The surface covered by this binder is made mostly of loops, rich in methionine, leucine and proline, with an exposed stretch of backbone around a cysteine. It belongs to a Flavobacteriaceae protein containing a thiol:disulfide interchange protein DsbD N-terminal domain. The binder is a 66-residue miniprotein that meets it with a small sheet and a helix.

Target sequence: MKPTFLFLTLSMFAFMGFSQEEYPVKWKQSSEAIDELTYSVQFEAQIDEPYHIYPQGANSGGMGMPTRFLFDENPNLIIIGSTEEKGVEESKSKPKSYYKKKVKFTQVVKLKEHTETTFKATVRFMACTKQMCLLPASKEFKIILGQ

Starting binder: PKYRVREGESVSKDGKFYNVRFRLSEIDNPENSVIFGTTKLTKEAAEKYIKAMSEFLKERIKELEQ

A model of the two together, with the target as the first chain:
């Protein structure tokens, strides 16, 4: 129960939860045209020590949670192939593999028509230490293509 | 395999901070387990964390048991 109703109520919702600690993963996005209609879109996780996140794939992360991308449907977009990943894997225990520090995910997409198109993606991910996993998180991306 | 979740909660001596822990384990192989949790939560944050983690773990078990 917070005593003040005015401006602190809005701020309080923004900072509730994990006390003084922000989630230890930050994301960057970029895109590059491969040709007139085809784009390479990159999503890069930057991961604070001592945390790690997991590769994609149904069984990655053991009983934790694999990283998973969801792409919104768009009538002008075609998703080409799978989301590729590249990073420094570190695994001390079979069958676990995970990424520390940095990992880049790359998705190729193609426009049906050369017109301004918003590519929306959501990544679900979970940061863990060797001892404990945090609540899973999501990040939404909006990438403008066809400009 | 089948899985279960056990929840644990503790409160600091001064009553101000809550620690919450969930253990997800394989029923027939309980050494195969992972701990979810966080520490030093206010009471309100702990209640929200428990609700969110419980919902997540219910869905995660469905995925694992496929």
């Amino acid at each position: 129960m917070k005593p003040t109703f005015l401006f602190l109520t809005l701020s309080m919702f923004a900072f509730m939860g994990f006390s003084q600690e922000e989630y230890p993963v930050k994301w960057k996005q970029s895109s590059e045209a491969i040709d007139e209609l085809t784009y390479s879109v990159q999503f890069e996780a930057q991961i604070d020590e001592p945390y790690h996140i997991y590769p994609q794939g149904a069984n990655s992360g053991g009983m934790g949670m694999p990283t998973r991308f969801l792409f919104d449907e768009n009538p002008n977009l075609i998703i080409i192939g799978s989301t590729e990943e590249k990073g420094v894997e570190e695994s001390k225990s079979k069958p676990k593999s995970y990424y520390k520090k940095k990992v880049k995910f790359t998705q190729v997409v193609k426009l049906k028509e050369h017109t301004e198109t918003t590519f929306k993606a959501t990544v679900r991910f979970m940061a863990c230490t060797k001892q404990m996993c945090l609540l899973p998180a999501s990040k939404e991306f909006k990438i403008i293509l066809g400009q | 395999p089948k899985y279960r979740v056990r929840e644990g909660e503790s409160v600091s001596k001064d009553g101000k901070f809550y620690n919450v822990r969930f253990r997800l384990s394989e029923i027939d192989n309980p050494e195969n387990s992972v701990i979810f949790g966080t520490t030093k939560l206010t009471k309100e944050a702990a209640e929200k964390y428990i609700k969110a983690m419980s919902e997540f773990l219910k869905e995660r078990i469905k995925e694992l048991e496929q």

At the outset, the binder's third strand pairs with the target, as Ile35 and Gly37 form backbone hydrogen bonds with target Cys133. Binder Tyr3, Leu24 and Val34 gather around target Met63, while the helix lies against target Phe18, Met65, Met126, Leu135 and Pro136. Each round makes changes to the template, meaning the best design so far. All structures and binding effects here are predicted by computation, and none has been measured.

## Round 1: R60Y

Binder Arg60, in the helix, hydrogen bonds to the backbone of target Gly64. Predicted binding strength for the R60Y variant is higher than for the starting design, and it becomes the template.

Tyr60 bonds to the backbone of target Met63 instead, and the binder shifts. Its Val34 gains target Cys133 and its Phe56 gains Leu135, while its Phe56 loses Met65 and its Leu64 loses close packing on Met63. A ring tipped with a hydroxyl probably suits this greasy loop better than a flexible, charged chain.

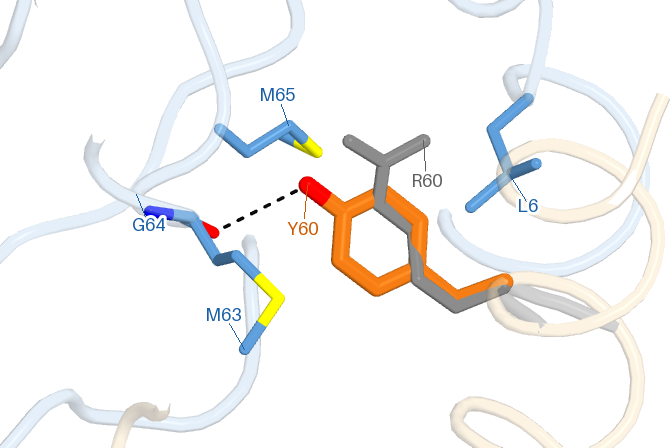
R60Y near target Met63, Gly64 and Met65, with the old binder laid onto the new pose, the old side chain gray, the new one orange and target residues blue. These views use one predicted model apiece and draw its polar contacts as dashes; the text counts only contacts that most of the models share.

## Round 2: V34M, I35V and T38A

All of these lie in the binder's third strand. Val34 packs against target Met63 and Cys133, Ile35 rests on Met132 and pairs with Cys133, and Thr38 only grazes Met132. Together, the changes favorably shift predicted binding, and all are carried forward.

Met34 keeps valine's partners and also reaches target Gly64. Val35 retains the backbone pairing but eases off Met132, which Ala38 still only grazes. Binder Tyr60 adds a hydrogen bond to the backbone of target Met65. Methionine's longer reach may help, but the changes cannot be credited separately.

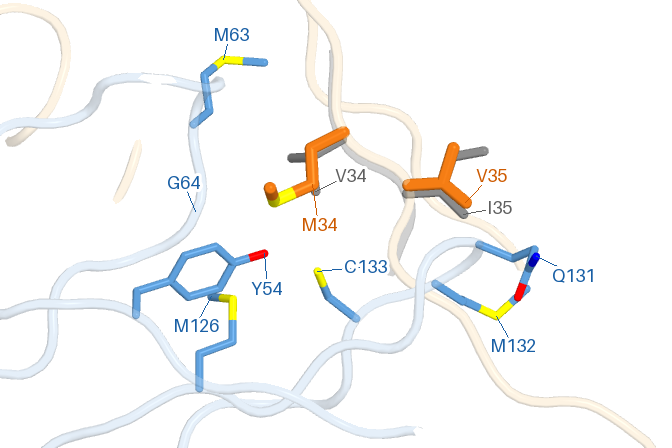
V34M and I35V among target Met63, Gly64, Met132 and Cys133.

## Round 3: L64W

Binder Leu64, near the end of the helix, now only brushes target Met63. Incorporating L64W is expected to reduce affinity, so the template stays.

Trp64 packs against target Gly62 and Met63, and this added contact does not explain the loss. Perhaps the bulky ring is awkward to accommodate beside the loop.

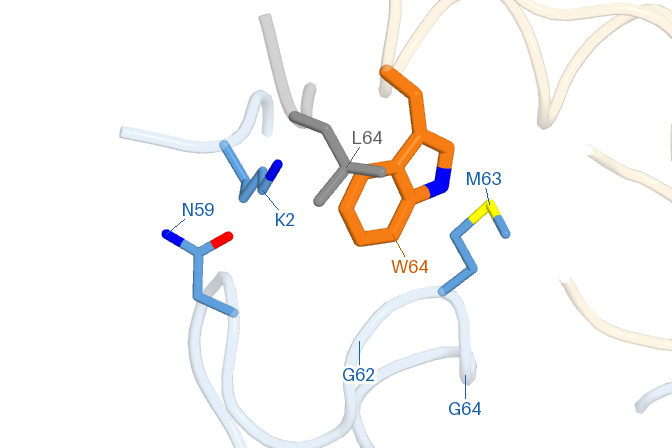
L64W beside target Gly62, Met63 and Gly64.

## Round 4: F36V

Binder Phe36, in the third strand, lies against target Met126 and Cys133. Modelled binding seems stronger for the F36V variant than for the template, and the change is kept.

Val36 touches only Cys133, but binder Met34 takes over target Met126 while letting go of Gly64, and binder Asn32 settles against target Met63. Removing the ring probably lets the neighbors fit better. Valine's branched side chain also favors strand geometry.

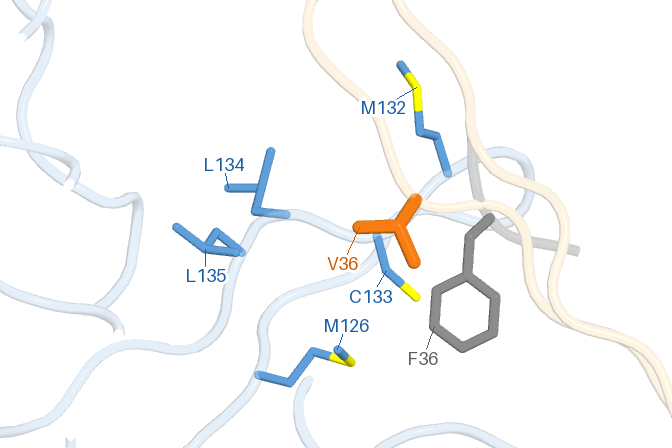
F36V with target Met126, Cys133 and Leu135.

## Round 5: E26L, K40V and Y60F

Binder Glu26, in the second strand, and Lys40, in a loop, have no steady target contact. Tyr60 by now hydrogen bonds to the backbone of target Met63, Gly64 and Met65, and packs on Met65. Placed in the template, these changes unfavorably shift predicted binding and are dropped.

Leu26 just brushes target Met63, and Val40 stays clear. Phe60 keeps the packing but, lacking a hydroxyl, loses the hydrogen bonds. That is the likeliest cause, although the other changes may contribute.

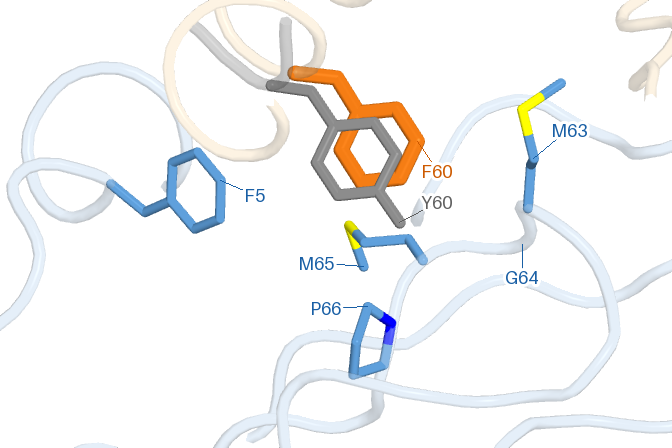
Y60F beside target Met63, Gly64, Met65 and Pro66.

## Round 6: L24E, G37V and F56Y

Binder Leu24, in the second strand, packs against target Met63, and Gly37 pairs with the Cys133 backbone. Phe56, in the helix, covers target Met65, Met126 and Pro136. Incorporating this set is predicted to reduce affinity sharply, and the template is unchanged.

The binder adopts a different pose. Glu24 loses Met63, Val37 keeps the pairing and now touches Met63, and Tyr56 retains only Pro136. A charge in a nonpolar cluster, added bulk on the pairing strand and a hydroxyl among methionines could each be responsible.

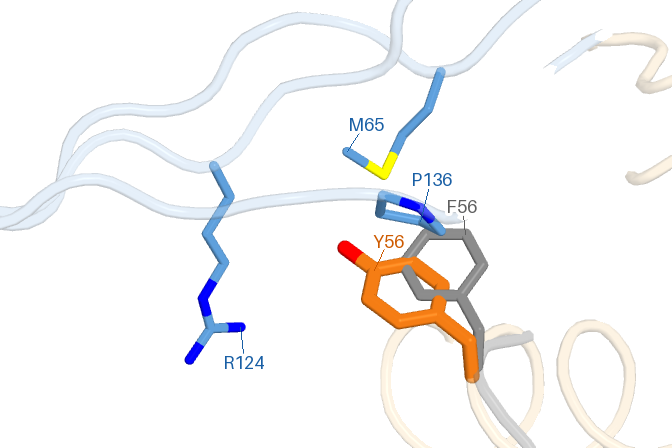
F56Y near target Met65, Arg124 and Pro136, with the old binder laid onto the new pose.

## Round 7: Y49M

Binder Tyr49, in the helix, touched target Phe18 in the starting design but has no steady contact in the template. Computed binding strength for the Y49M variant is higher, making it the new template.

Met49 packs against both Phe18 and Leu135 of the target. A flexible, nonpolar chain can probably bend into a space that the rigid tyrosine ring fits poorly.

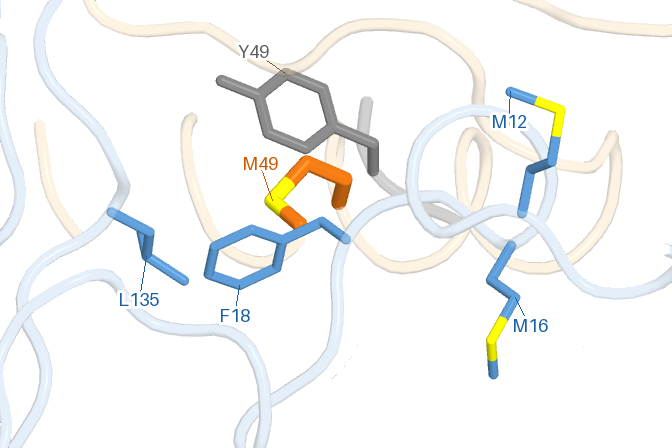
Y49M with target Met16, Phe18 and Leu135.

## Round 8: R6K

Binder Arg6, in the first strand, has no lasting contact with the target. R6K leaves predicted binding about where it was and is not adopted.

Lys6 also stays clear. Exchanging one positive side chain for another away from the interface presumably changes little that the target encounters.

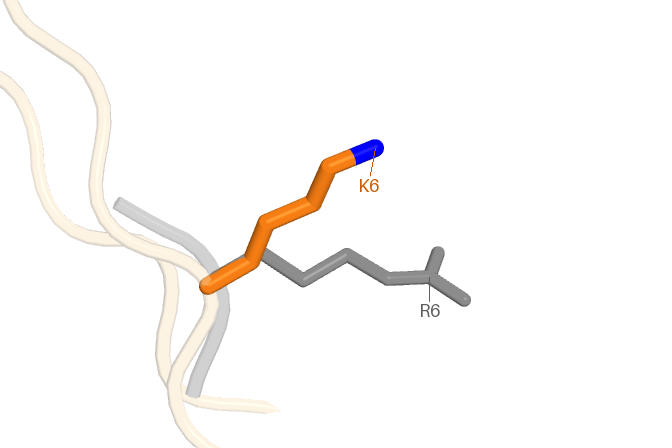
R6K, with no target residue close enough to be drawn.

## Round 9: K62A

Binder Lys62 sits in the helix without a steady target partner. Incorporating K62A is not expected to alter affinity appreciably, so lysine stays.

Ala62 makes no contact either. Alanine suits a helix, and the lost charge apparently contributes little to the interface.

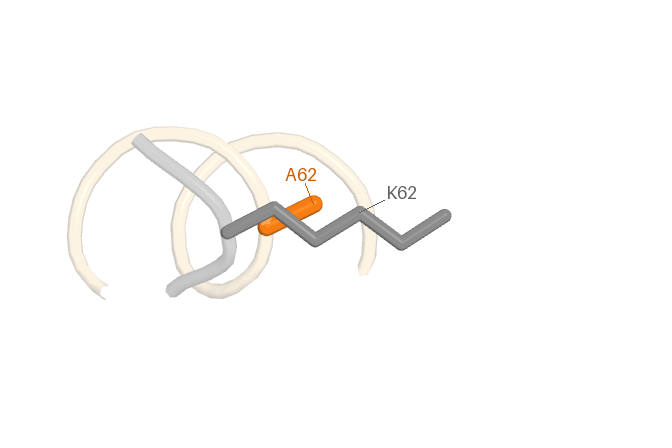
K62A, with no target residue within drawing range.

## Round 10: V36F

Binder Val36 packs against target Cys133, and V36F restores the original ring. Binding for this variant is modelled as weaker than for the template, which keeps valine.

Phe36 regains target Met126 and the pose shifts. Binder Met34 trades Met126 for Gly64, binder Asn32 leaves Met63, and binder Thr39 picks up Met132. This largely reverses round 4, supporting the inference that a large residue here displaces Met34 from a better position.

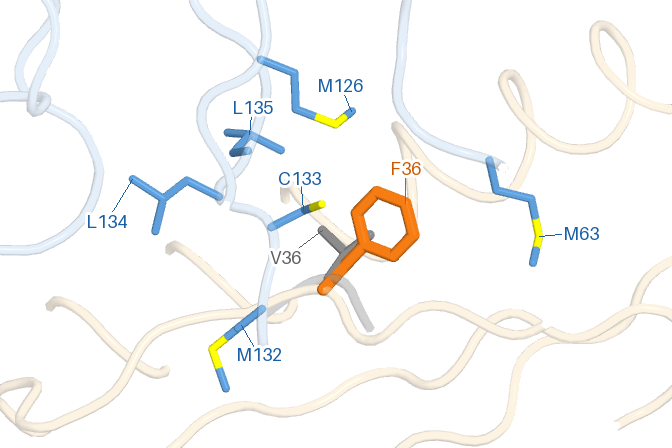
V36F among target Met63, Met126, Met132 and Cys133.

## Round 11: E55A

Binder Glu55 is next to Phe56 in the helix but makes no steady target contact. Placed in the template, E55A leaves computed binding essentially unmoved and is set aside.

Ala55 has no partner either. Successive helix residues point about 100 degrees apart, which probably explains how the neighbor of an interface residue can matter so little.

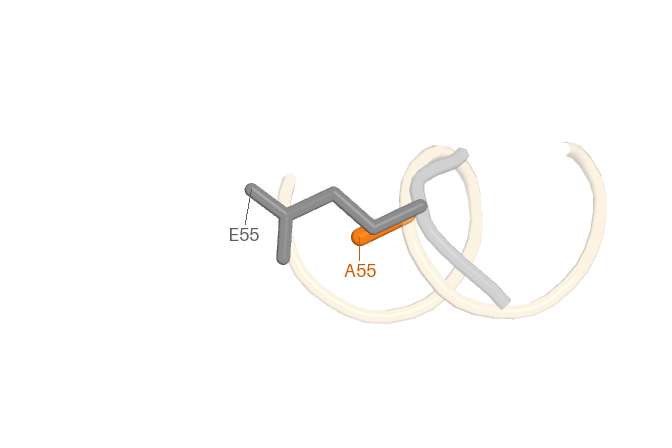
E55A, with no target residue near enough to appear.

## Round 12: V35T, V36F and E63Q

In the template, binder Val35 rests on target Met132 and pairs with Cys133, while Val36 packs on Cys133. Binder Glu63, in the helix, forms a salt bridge with target Arg68. Incorporating these changes is predicted to reduce affinity greatly, and none is kept.

Thr35 holds the pairing but loses Met132, Gln63 loses the salt bridge, and Phe36 again reaches Met126. As the pose shifts, binder Met34 moves from target Met126 to Gly64, and binder Phe56 loses Met65. V36F alone was less damaging, so the polar threonine, the lost charge or their combination probably adds to its cost.

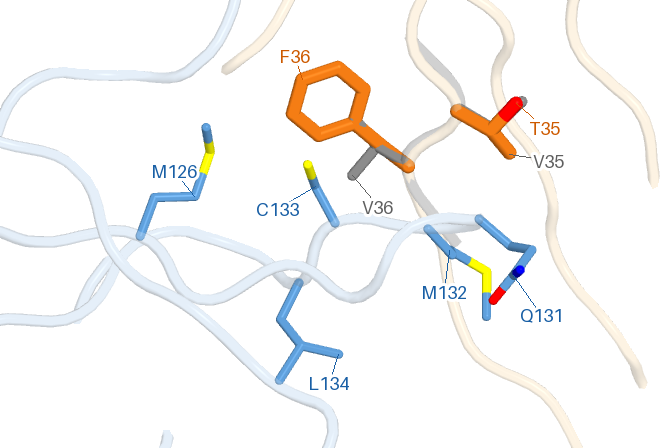
V36F and V35T near target Met126, Met132 and Cys133, with the old binder laid onto the new pose.

## Round 13: T39N

Binder Thr39, in the loop after the third strand, lightly touches target Met132. Predicted binding for the T39N variant seems level with the template, so threonine remains.

Asn39 makes the same glancing contact. Either small polar residue appears acceptable at this edge of the interface.

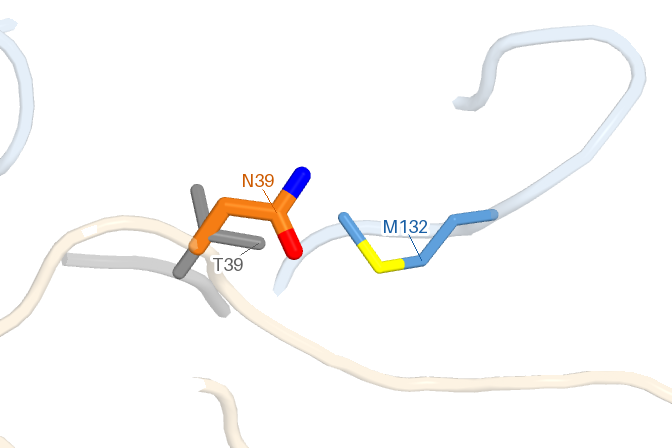
T39N beside target Met132.

## Round 14: R21Y, V35I and E63Y

Binder Arg21, in the second strand, grazes target Met132. Val35 packs on Met132 and pairs with Cys133, and binder Glu63 bridges to target Arg68. Together, these changes leave modelled binding roughly where it was, and the template stands.

Tyr21 now packs on Met132, while Ile35 keeps the backbone pairing but loses that packing. Tyr63 gives up the salt bridge and only brushes target Ala58 and Pro66. Gains and losses may cancel, or each may simply be small.

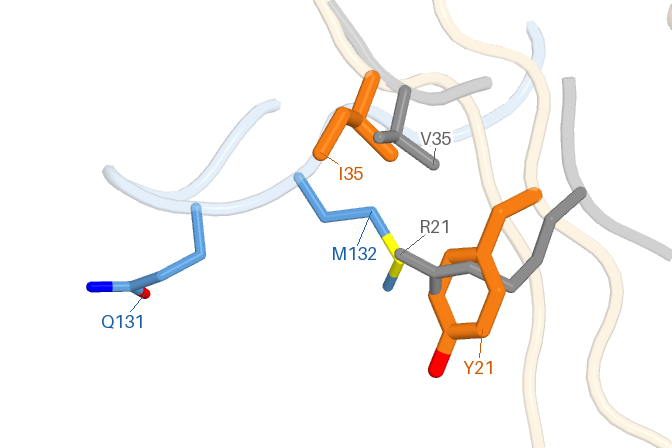
V35I and R21Y near target Gln131 and Met132.

## Round 15: G8F

Binder Gly8, in the first strand, has no steady contact with the target. Incorporating G8F is predicted to make little difference to affinity, and it is not carried forward.

Phe8 finds no partner. Even a large hydrophobic side chain seems to offer nothing when the target is out of reach.

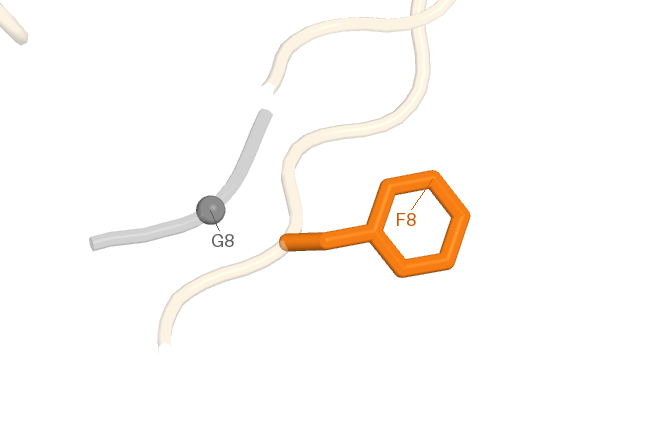
G8F, with no target residue close enough to show.

## Round 16: L24V, G37N and A52G

Binder Leu24 packs on target Met63, Gly37 pairs with Cys133, and Ala52, in the helix, just touches Leu135. Predicted binding strength for this variant is far lower than for the template, and it is discarded.

The model cannot place the binder reliably, so no new contacts can be described. Valine may fall short of Met63, asparagine may crowd the paired strand, and glycine may loosen the helix. Round 6 also altered positions 24 and 37, which casts suspicion on them without isolating either.

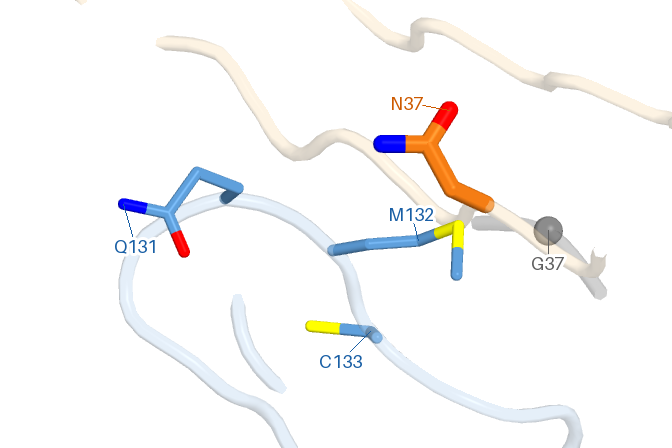
G37N near target Gln131, Met132 and Cys133, with the variant laid onto the earlier design's pose.

## Round 17: E63L

Binder Glu63 forms its salt bridge with target Arg68. E63L, placed in the template, leaves predicted binding about the same, so glutamate stays.

Leu63 has no steady target contact. The bridge therefore seems dispensable, perhaps because water competes for both charges. This also makes its loss a less likely explanation for round 12.

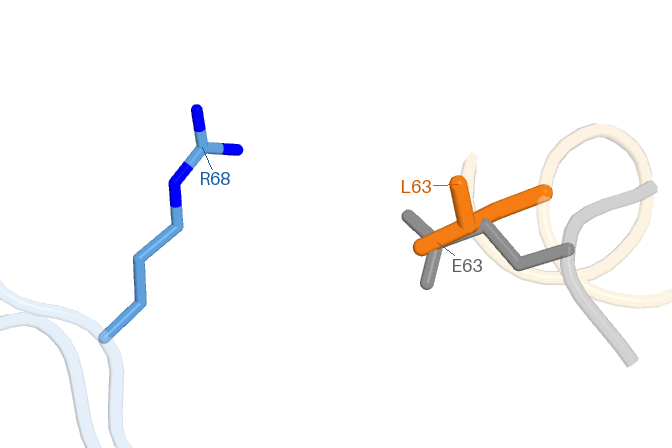
E63L near target Arg68.

## What the target wants

The best design is the template from round 7, carrying V34M, I35V, F36V, T38A, Y49M and R60Y. It is predicted to bind far better than the starting design, with a confidently modelled interface.

Final binder: PKYRVREGESVSKDGKFYNVRFRLSEIDNPENSMVVGATKLTKEAAEKMIKAMSEFLKEYIKELEQ

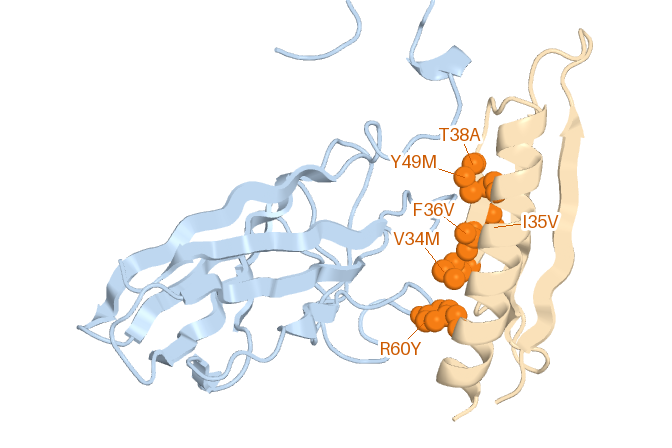
The whole final complex, with the target pale blue, the binder pale orange and side chains that differ from the start as orange spheres.

The predictions favor a binder strand paired with the backbone of target Cys133 through positions 35 and 37, surrounded by nonpolar side chains that fit together. On that strand they favor a compact valine at 36, leaving room for Met34 to span target Met63, Met126 and Cys133. Valine at 35 and glycine at 37 are the safer choices, as is leucine at 24, which joins binder Tyr3 and Asn32 around target Met63, though these preferences rest on combined changes.

Along the binder's helix, the predictions favor flexible methionine at 49 against target Phe18 and Leu135, with Met53 also on Leu135. They favor keeping Phe56 over target Met65, Met126, Leu135 and Pro136. At 60 they favor tyrosine, whose ring packs against the target's Met63 to Met65 loop while its hydroxyl can bond to the backbone.

The changes to avoid are phenylalanine at binder position 36, tryptophan at 64 and, less certainly, polar or shorter residues at 24, added bulk at 37 and loss of the hydroxyl at 60. The substitutions tried at 6, 8, 39, 55 and 62, and removal of the salt bridge at 63, make little predicted difference.